The target is an rRNA adenine N(6)-methyltransferase from a bilaterian animal, possibly just one domain of it. The site is an exposed β-strand edge beside a largely hydrophobic helical surface, and the binder is an 88-residue miniprotein.

Target sequence: MFQREFALRLVAKPGDKSYCKLSINTQLLARVDHLMKVGKNNFGPPPEVESSVVRIEPKNPPPPINFQEWDGLVRITFVRKNKTLSAAFKSSAVQQLLEKNYGIHCSIHNIIIPEDFSIADKIQQILTSTGFSDKRAHSMDIDDFMRLLHGFNAEGIHFS

Starting binder: PETLPIILQFKDDEIKSIFVPRRDDDPPPSVKVVKSRDDDDREEVAKKLKGLVKEMMDENMRRILKIILEELAEKSPVVRELYDLLFN

This is the structural model for those sequences.
Amino acid sequence: MFQREFALRLVAKPGDKSYCKLSINTQLLARVDHLMKVGKNNFGPPPEVESSVVRIEPKNPPPPINFQEWDGLVRITFVRKNKTLSAAFKSSAVQQLLEKNYGIHCSIHNIIIPEDFSIADKIQQILTSTGFSDKRAHSMDIDDFMRLLHGFNAEGIHFS
Amino acid sequence: PETLPIILQFKDDEIKSIFVPRRDDDPPPSVKVVKSRDDDDREEVAKKLKGLVKEMMDENMRRILKIILEELAEKSPVVRELYDLLFN
């Protein structure tokens, strides 16, 4: 049952059962093709040992994205890929991370954080304004995540 | 822009082979295969992979390989050791 599990994760598309962090991160950086193993002599019976062969070809040029930021976002959203993004960002660990990084951003840019500031409210405002609040990582493609990441970074929210 | 693909061969969740084309070899009918084994080849595989990573892979391919091996290492102590030898 597991003979091709990892290869399936490498090539999975949004909506596939196997779609996960490995899928989107690899496909961000490379074209991925699932190949069948072919022996030197195709006239004989196929090998008894089942194996999966995957061809990985890096994109050139690579996508113009900060991978550390990308991976930070993807990790948060794929912890529970079938929950809404608004639910994923309600984790206190996630909010503490993003609040810490926002404080650093504001310090670097000499931005004063208001006394009534709420990281939870700012996160929800970004999710709502980008249109992803009710979306789920399992159904989101690379372009969706790029738009979401840009929305967060434009507001000074950073994942790395 | 000439980027060389890599070929990964799996059985279940275990990596069996990594193929990295050589620049000065005849390509399609002759395939150089780097095998990953649990028992007696790990140090040899790691040494060959280190050479290939340093000589033949650009930074993009190194990042891609790191992503893939990091995921495999979560489920395989053999791959965890290989990952550490290659990237740590």

At the start, the binder's first strand pairs with the target's through backbone hydrogen bonds to Ser52, Val54 and Ile56. The binder's second helix lies across target Phe6, Leu10, Leu22, Leu29 and Pro58. All structures and changes in binding here come from computation, not experiment. Each step makes one or more swaps in the binder and is compared with the current lead, the best design up to that point.

## Step 1: strand and helix

K11I + R63W + E71Y + L72W is predicted to weaken binding. The new aromatics do reach the target: Trp63 meets Phe67 and Gln68, Tyr71 meets Phe6, Arg9 and Leu22, and Trp72 meets Gln3 and Phe6. However, binder position 71 gives up its salt bridge to target Arg9, and position 11 loses target Val49. The binder also shifts, breaking its backbone bond to target Ile56. The extra bulk may be levering the strand out of place, though no single swap can be blamed.

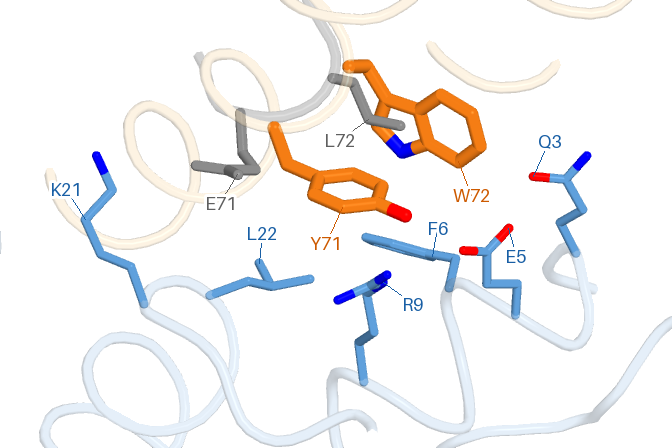
E71Y and L72W near target Phe6, Arg9 and Leu22, with old side chains gray, new ones orange and target residues blue. Each close-up shows one of several predicted models, with close polar atoms joined by dashes; a bond that most other predictions lack is treated as absent in the text.

## Step 2: mid-strand and helix

With L8A + Q9H + F10Y + I67A, predicted affinity decreases sharply, and the model cannot place the binder reliably. In the current lead, Leu8 rests against target Ile56, Ile67 against target Phe67, and Phe10 among target Phe6, Leu10 and Val54. The alanines remove hydrophobic surface while tyrosine brings a hydroxyl into a greasy spot, and either could be costly.

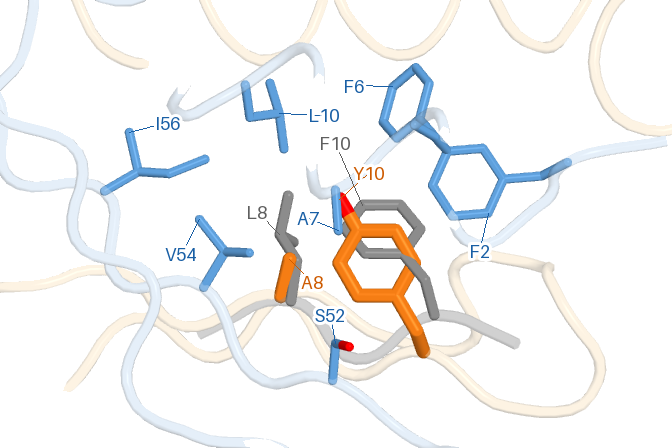
F10Y and L8A with target Phe6, Leu10, Val54 and Ile56.

## Step 3: N-terminus, strand and helix

P1L + P5Q + F10E + I64W ranks far lower. No dependable pose emerges, so only the old contacts offer clues. Glutamate would put a charge in the hydrophobic space that binder Phe10 fills, and tryptophan may be too big for Ile64's place against target Leu29 and Pro58.

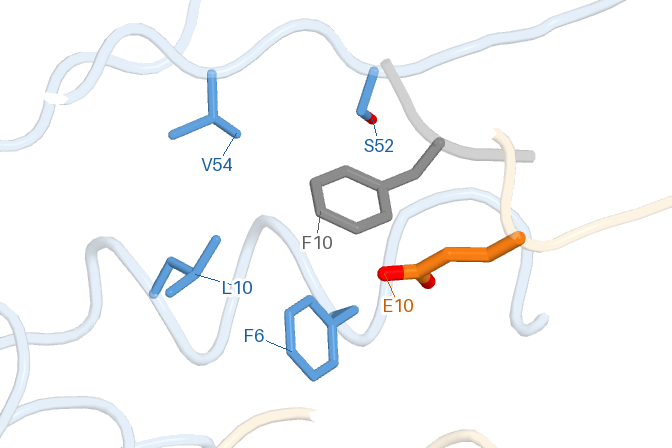
F10E, laid onto the earlier pose, with target Phe6, Leu10, Ser52 and Val54.

## Step 4: loop positions

P1R + E2Q + P5G + D12M is predicted to be harmful, and the binder's placement becomes uncertain. Binder Pro1, Glu2 and Asp12 only graze the target, whereas Pro5 sits against target Arg55 and Glu57. Trading that rigid ring for flexible glycine is a plausible cause, although the other swaps may contribute.

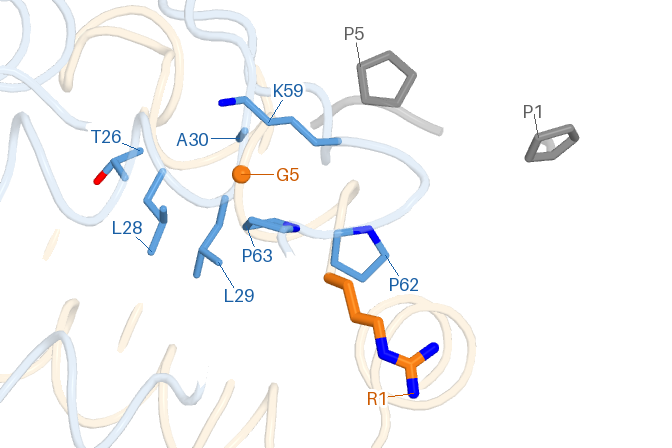
P5G and P1R, laid onto the earlier pose, with target residues including Leu29, Lys59 and Pro62.

## Step 5: position 5

P5I alone is predicted to bind more weakly, with no trustworthy pose. Isoleucine could also offer a nonpolar surface to target Arg55 and Glu57, so hydrophobicity seems insufficient here. Proline restricts the backbone, which may help line up the binder strand that follows.

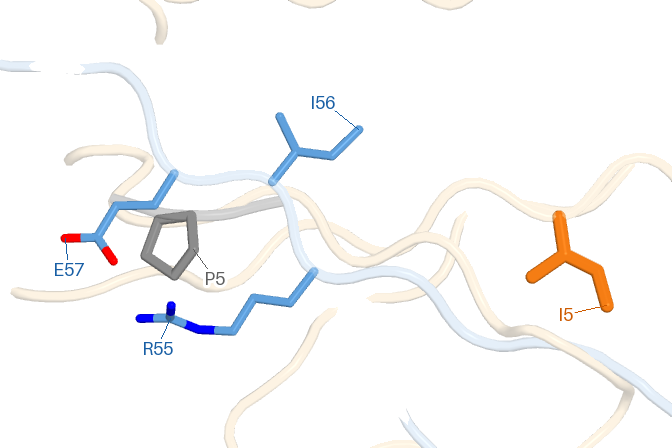
P5I, laid onto the earlier pose, beside target Arg55, Ile56 and Glu57.

## Step 6: position 9

Predicted affinity decreases with Q9W. Binder Gln9 only brushes target Lys37, Ser51, Ser52 and Val53, yet with tryptophan the model no longer settles on a pose. A large ring may suit this partly polar surface poorly, but such light contacts explain little.

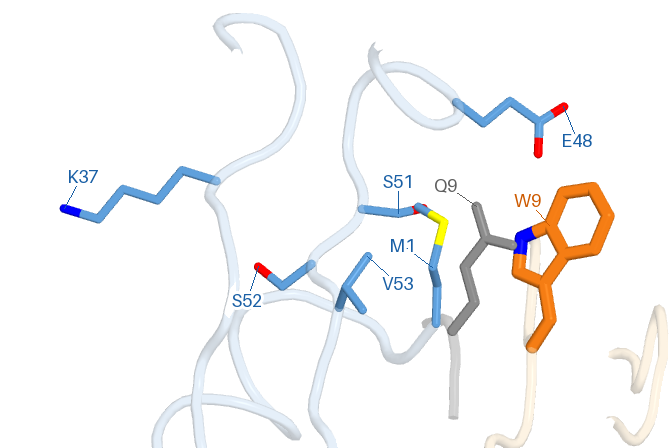
Q9W near target Lys37, Ser51, Ser52 and Val53.

## Step 7: loops, strand and helix

E2S + Q9A + D12G + I68V ranks lower. Binder Ile68 touches both Phe6 and Leu10 on the target, while the shorter valine reaches only Phe6, probably leaving a gap. Ala9 also loses glutamine's faint contact with target Lys37 and Ser51, so the cost may be shared.

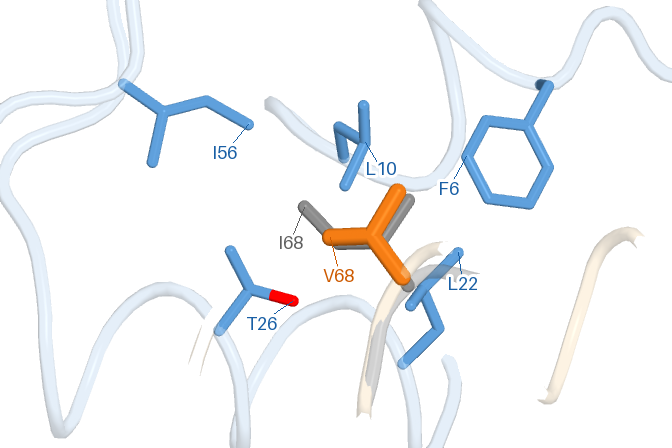
I68V with target Phe6, Leu10, Leu22, Thr26 and Ile56.

## Step 8: position 5

P5T is predicted to weaken binding. Threonine only skims target Val53, Val54 and Arg55, and the strand slips. Binder Leu4 takes over the backbone bond to target Ile56 from Ile6, while binder Leu8 loses its bond to target Val54. This supports the idea that proline helps set the register, meaning which residues face each other across the paired strands.

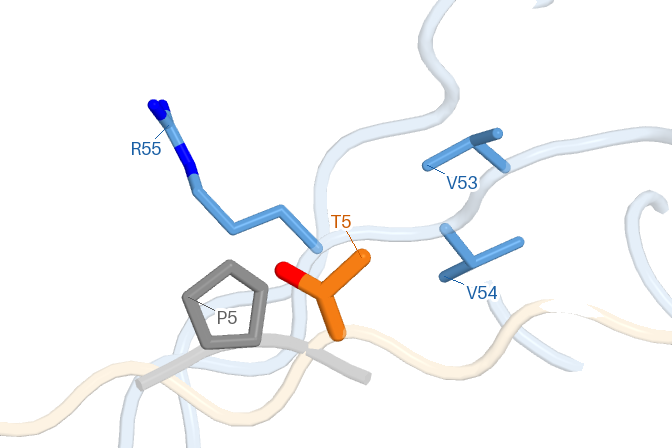
P5T, with the old binder laid onto the new pose, beside target Val53, Val54 and Arg55.

## Step 9: second strand and helix

K16R + R63A + I67E + I68L is predicted to bind more weakly, and its position on the target is unresolved. Alanine removes the long side chain that lies against target Leu29 and Phe67. Glutamate puts a charge where isoleucine meets that same Phe67, and leucine reshapes the contact with target Phe6 and Leu10. Together they probably spoil the helix's hydrophobic fit.

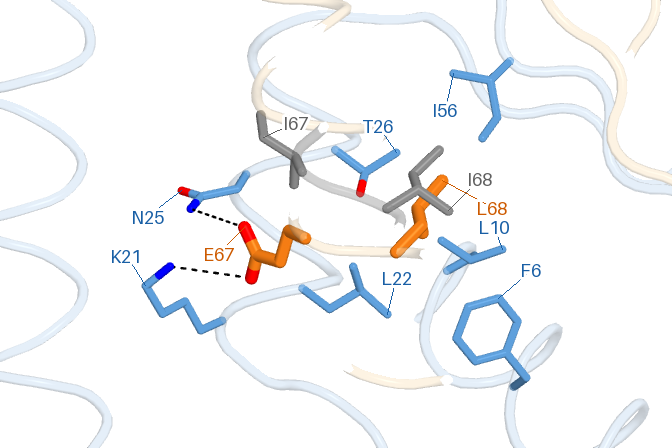
I67E and I68L with target Phe6, Leu10, Leu22 and Asn25.

## Step 10: N-terminus and strand

The model ranks T3R + P5E + L8W + F10N lower and finds no convincing pose. All the replaced residues contact the target in the current lead, including Thr3 at target Pro58 and Asn60. Besides losing Pro5, the binder gets a bulkier residue facing target Ile56 and a small polar one in place of Phe10, leaving several likely causes.

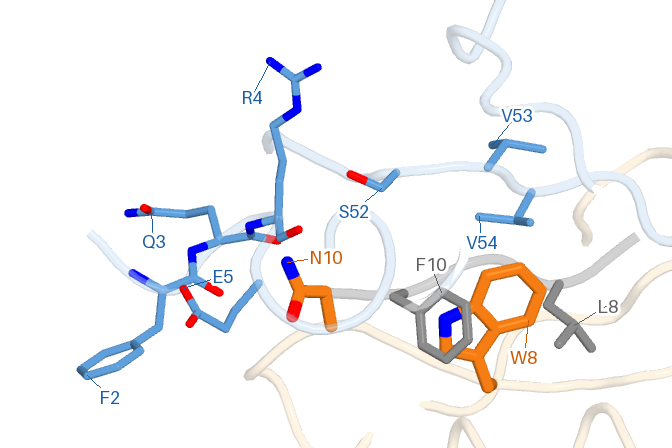
F10N and L8W, laid onto the earlier pose, with target residues including Ser52, Val53 and Val54.

## Step 11: position 9

Q9L is predicted to be harmful, and the binding mode becomes unclear. Leucine is close to glutamine in size, so tryptophan's bulk cannot be the whole story at this position. The polar amide may be a better neighbor for target Lys37, Ser51 and Ser52.

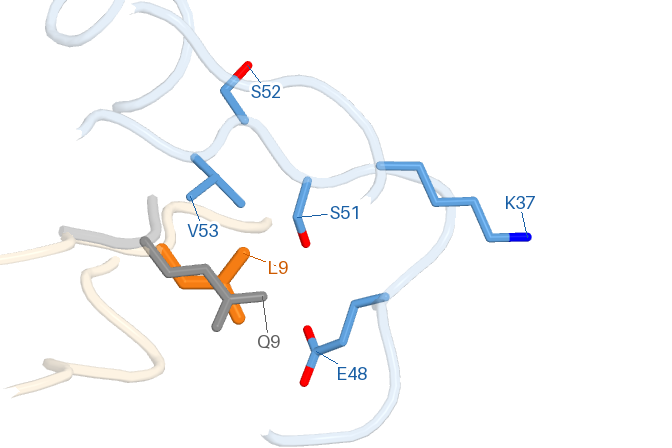
Q9L near target Lys37, Ser51, Ser52 and Val53.

## Step 12: position 64

I64K causes a large decrease in predicted affinity and leaves no reliable pose. Binder Ile64 nestles against target Leu29 and Pro58, neither of which can compensate for a charge. Lysine would probably have to shed water there for nothing in return.

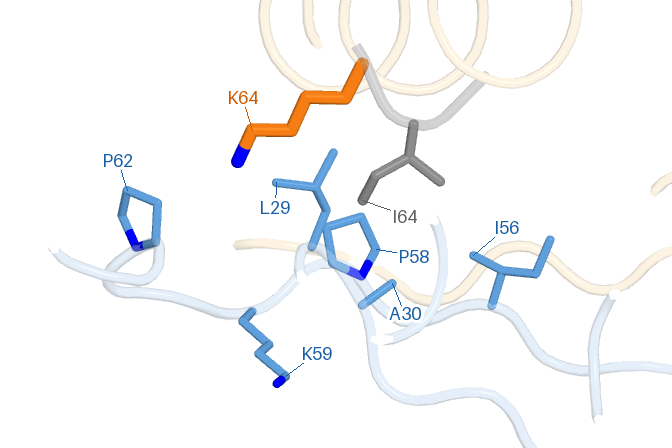
I64K with target Leu29, Ala30, Ile56 and Pro58.

## Step 13: position 72

L72K is predicted to strengthen binding greatly, and it becomes the current lead. Lysine keeps leucine's contact with target Phe6, presumably through its hydrocarbon stem. Elsewhere, binder Phe10 gains contact with target Ala7 and Ser52, binder Lys16 forms a salt bridge with target Glu48, and binder Lys75 no longer sits near the like-charged target Arg9.

The benefit seems to come from the whole interface settling. Unlike position 64, this spot may be exposed enough for the charged tip to stay in water.

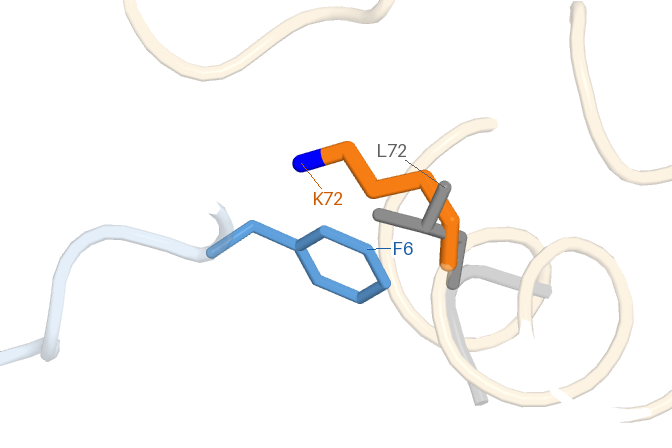
L72K beside target Phe6.

## Step 14: second strand and helix

Predicted affinity increases with K16N + S17R + I67Y + K75T, so these swaps carry forward. Binder Ile67 touches target Asn25 and Phe67, whereas tyrosine lies against Leu22 and Asn25 and hydrogen-bonds to the latter. A ring with a polar tip suits such a mixed surface.

The gain comes despite losing the salt bridge to target Glu48 and binder Arg63's contacts with target Leu29 and Phe67. Tyr67 is the only new residue in steady contact, making it a likely but unproven contributor.

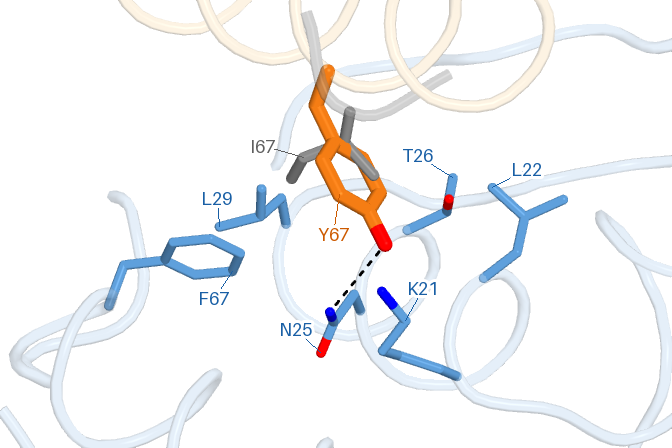
I67Y with target Leu22, Asn25, Leu29 and Phe67.

## Step 15: both strands and a loop

K11R + E14K + F19T + R23K is predicted to be helpful and becomes the current lead. Arg11 grazes target Glu50, as lysine does, and now Ser51 too. The other new residues make no lasting contact, and binder Tyr67 loses target Leu22. These contacts do not explain the gain, which might reflect the binder's own fold or its more positive charge.

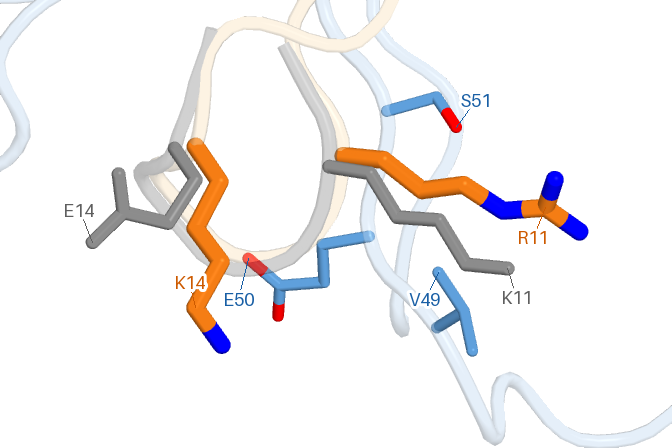
K11R and E14K with target Val49, Glu50 and Ser51.

## Step 16: loop and helix

D12G + I64V + Y67I + E74K is predicted to be harmless but no improvement, so the current lead stays. Gly12 keeps the backbone bond to target Glu50, which needs no side chain. Val64 holds target Leu29 and exchanges Pro58 for Ala30, while Ile67 trades the hydrogen bond to target Asn25 for contact with Leu29 and Phe67. Binder Glu71 also regains its salt bridge to target Arg9, so gains and losses may cancel.

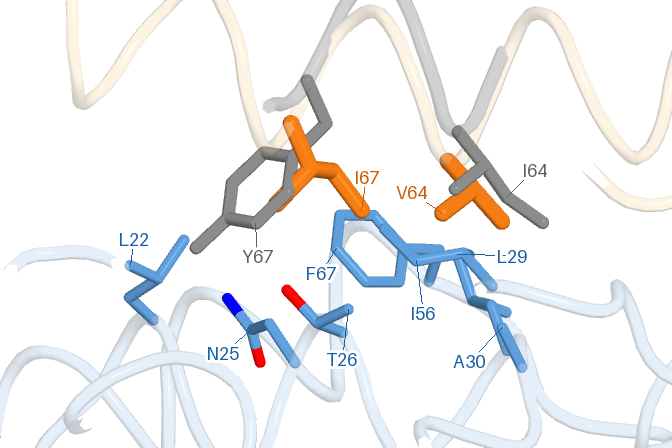
Y67I and I64V with target Asn25, Leu29, Ala30 and Phe67.

## Step 17: position 9

Q9E is predicted to bind far more weakly. Glutamate forms a salt bridge with target Lys37 and sits against Val53, where glutamine makes only light contact. Meanwhile, binder Tyr67 loses its hydrogen bond to target Asn25, and binder Asn60 loses its bond to the backbone of target Lys59. The new ion pair may not repay the cost of desolvating it and disturbing the helix.

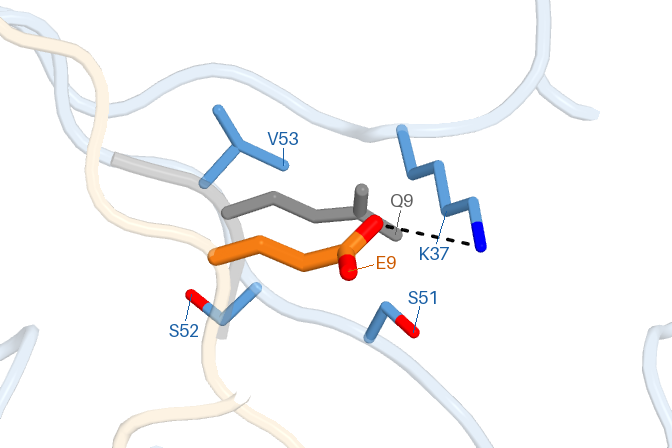
Q9E with target Lys37, Ser51, Ser52 and Val53.

## Step 18: position 9

With Q9G, the design ranks much lower. Glycine loses the light touch on target Val53, and binder Asn60 again lets go of target Lys59. A new salt bridge from binder Arg17 to target Glu50 does not compensate. Glycine is a poor strand former, and across all the replacements, glutamine seems to offer a useful mix of strand compatibility, moderate size and neutral polarity.

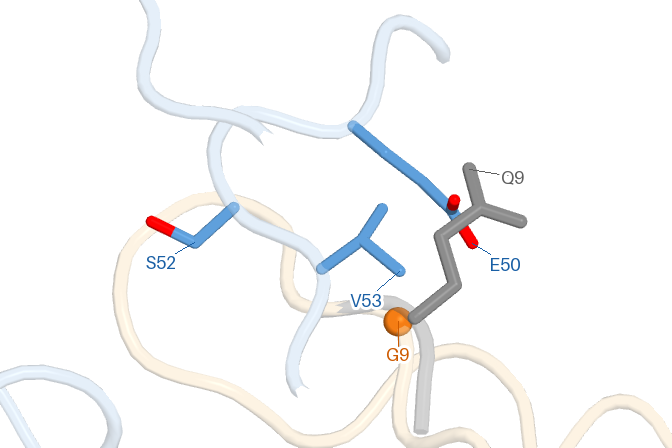
Q9G with target Glu50, Ser52 and Val53.

## The overall best

The best design comes from step 15 and carries K11R + E14K + K16N + S17R + F19T + R23K + I67Y + L72K + K75T. It ranks far higher than the start, and its interface is modelled with confidence.

Final binder: PETLPIILQFRDDKINRITVPRKDDDPPPSVKVVKSRDDDDREEVAKKLKGLVKEMMDENMRRILKYILEEKAETSPVVRELYDLLFN

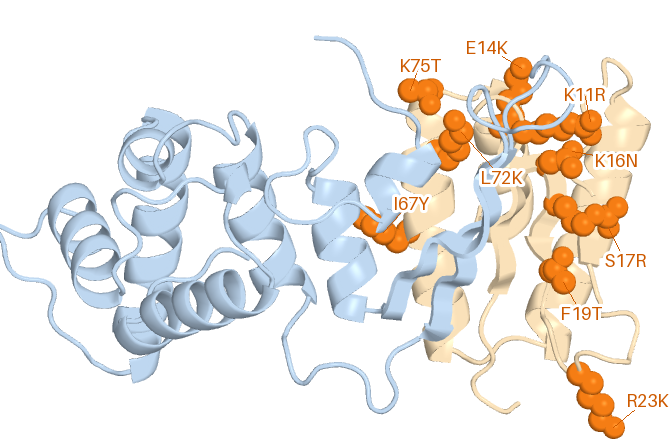
The final complex, with the target pale blue, the binder pale orange and side chains that differ from the start as orange spheres.

## What this target wants

The predictions favor a binder strand held in register, with backbone bonds from binder positions 6, 8, 10 and 12 to target Ile56, Val54, Ser52 and Glu50. They favor proline at binder position 5 and glutamine at 9, despite the latter's slight contact. Binder Leu8 and Phe10 cover the hydrophobic surface around target Ile56, Val54, Phe6 and Leu10, although neither is tested alone.

On the binder helix, the predictions favor compact hydrophobic residues at 64, against target Leu29 and Pro58, and at 68, where isoleucine reaches target Phe6 and Leu10. Position 67 accepts tyrosine or isoleucine, depending on the accompanying swaps. Glu71 and Lys72 flank target Phe6, and that lysine is the clearest single predicted gain.

The things to avoid are charge at binder position 64, replacing Pro5 or Gln9, and probably polar residues at 10 or several bulky aromatics added at once. A new salt bridge is no guarantee of higher predicted affinity, so judge each swap by what happens across the whole interface.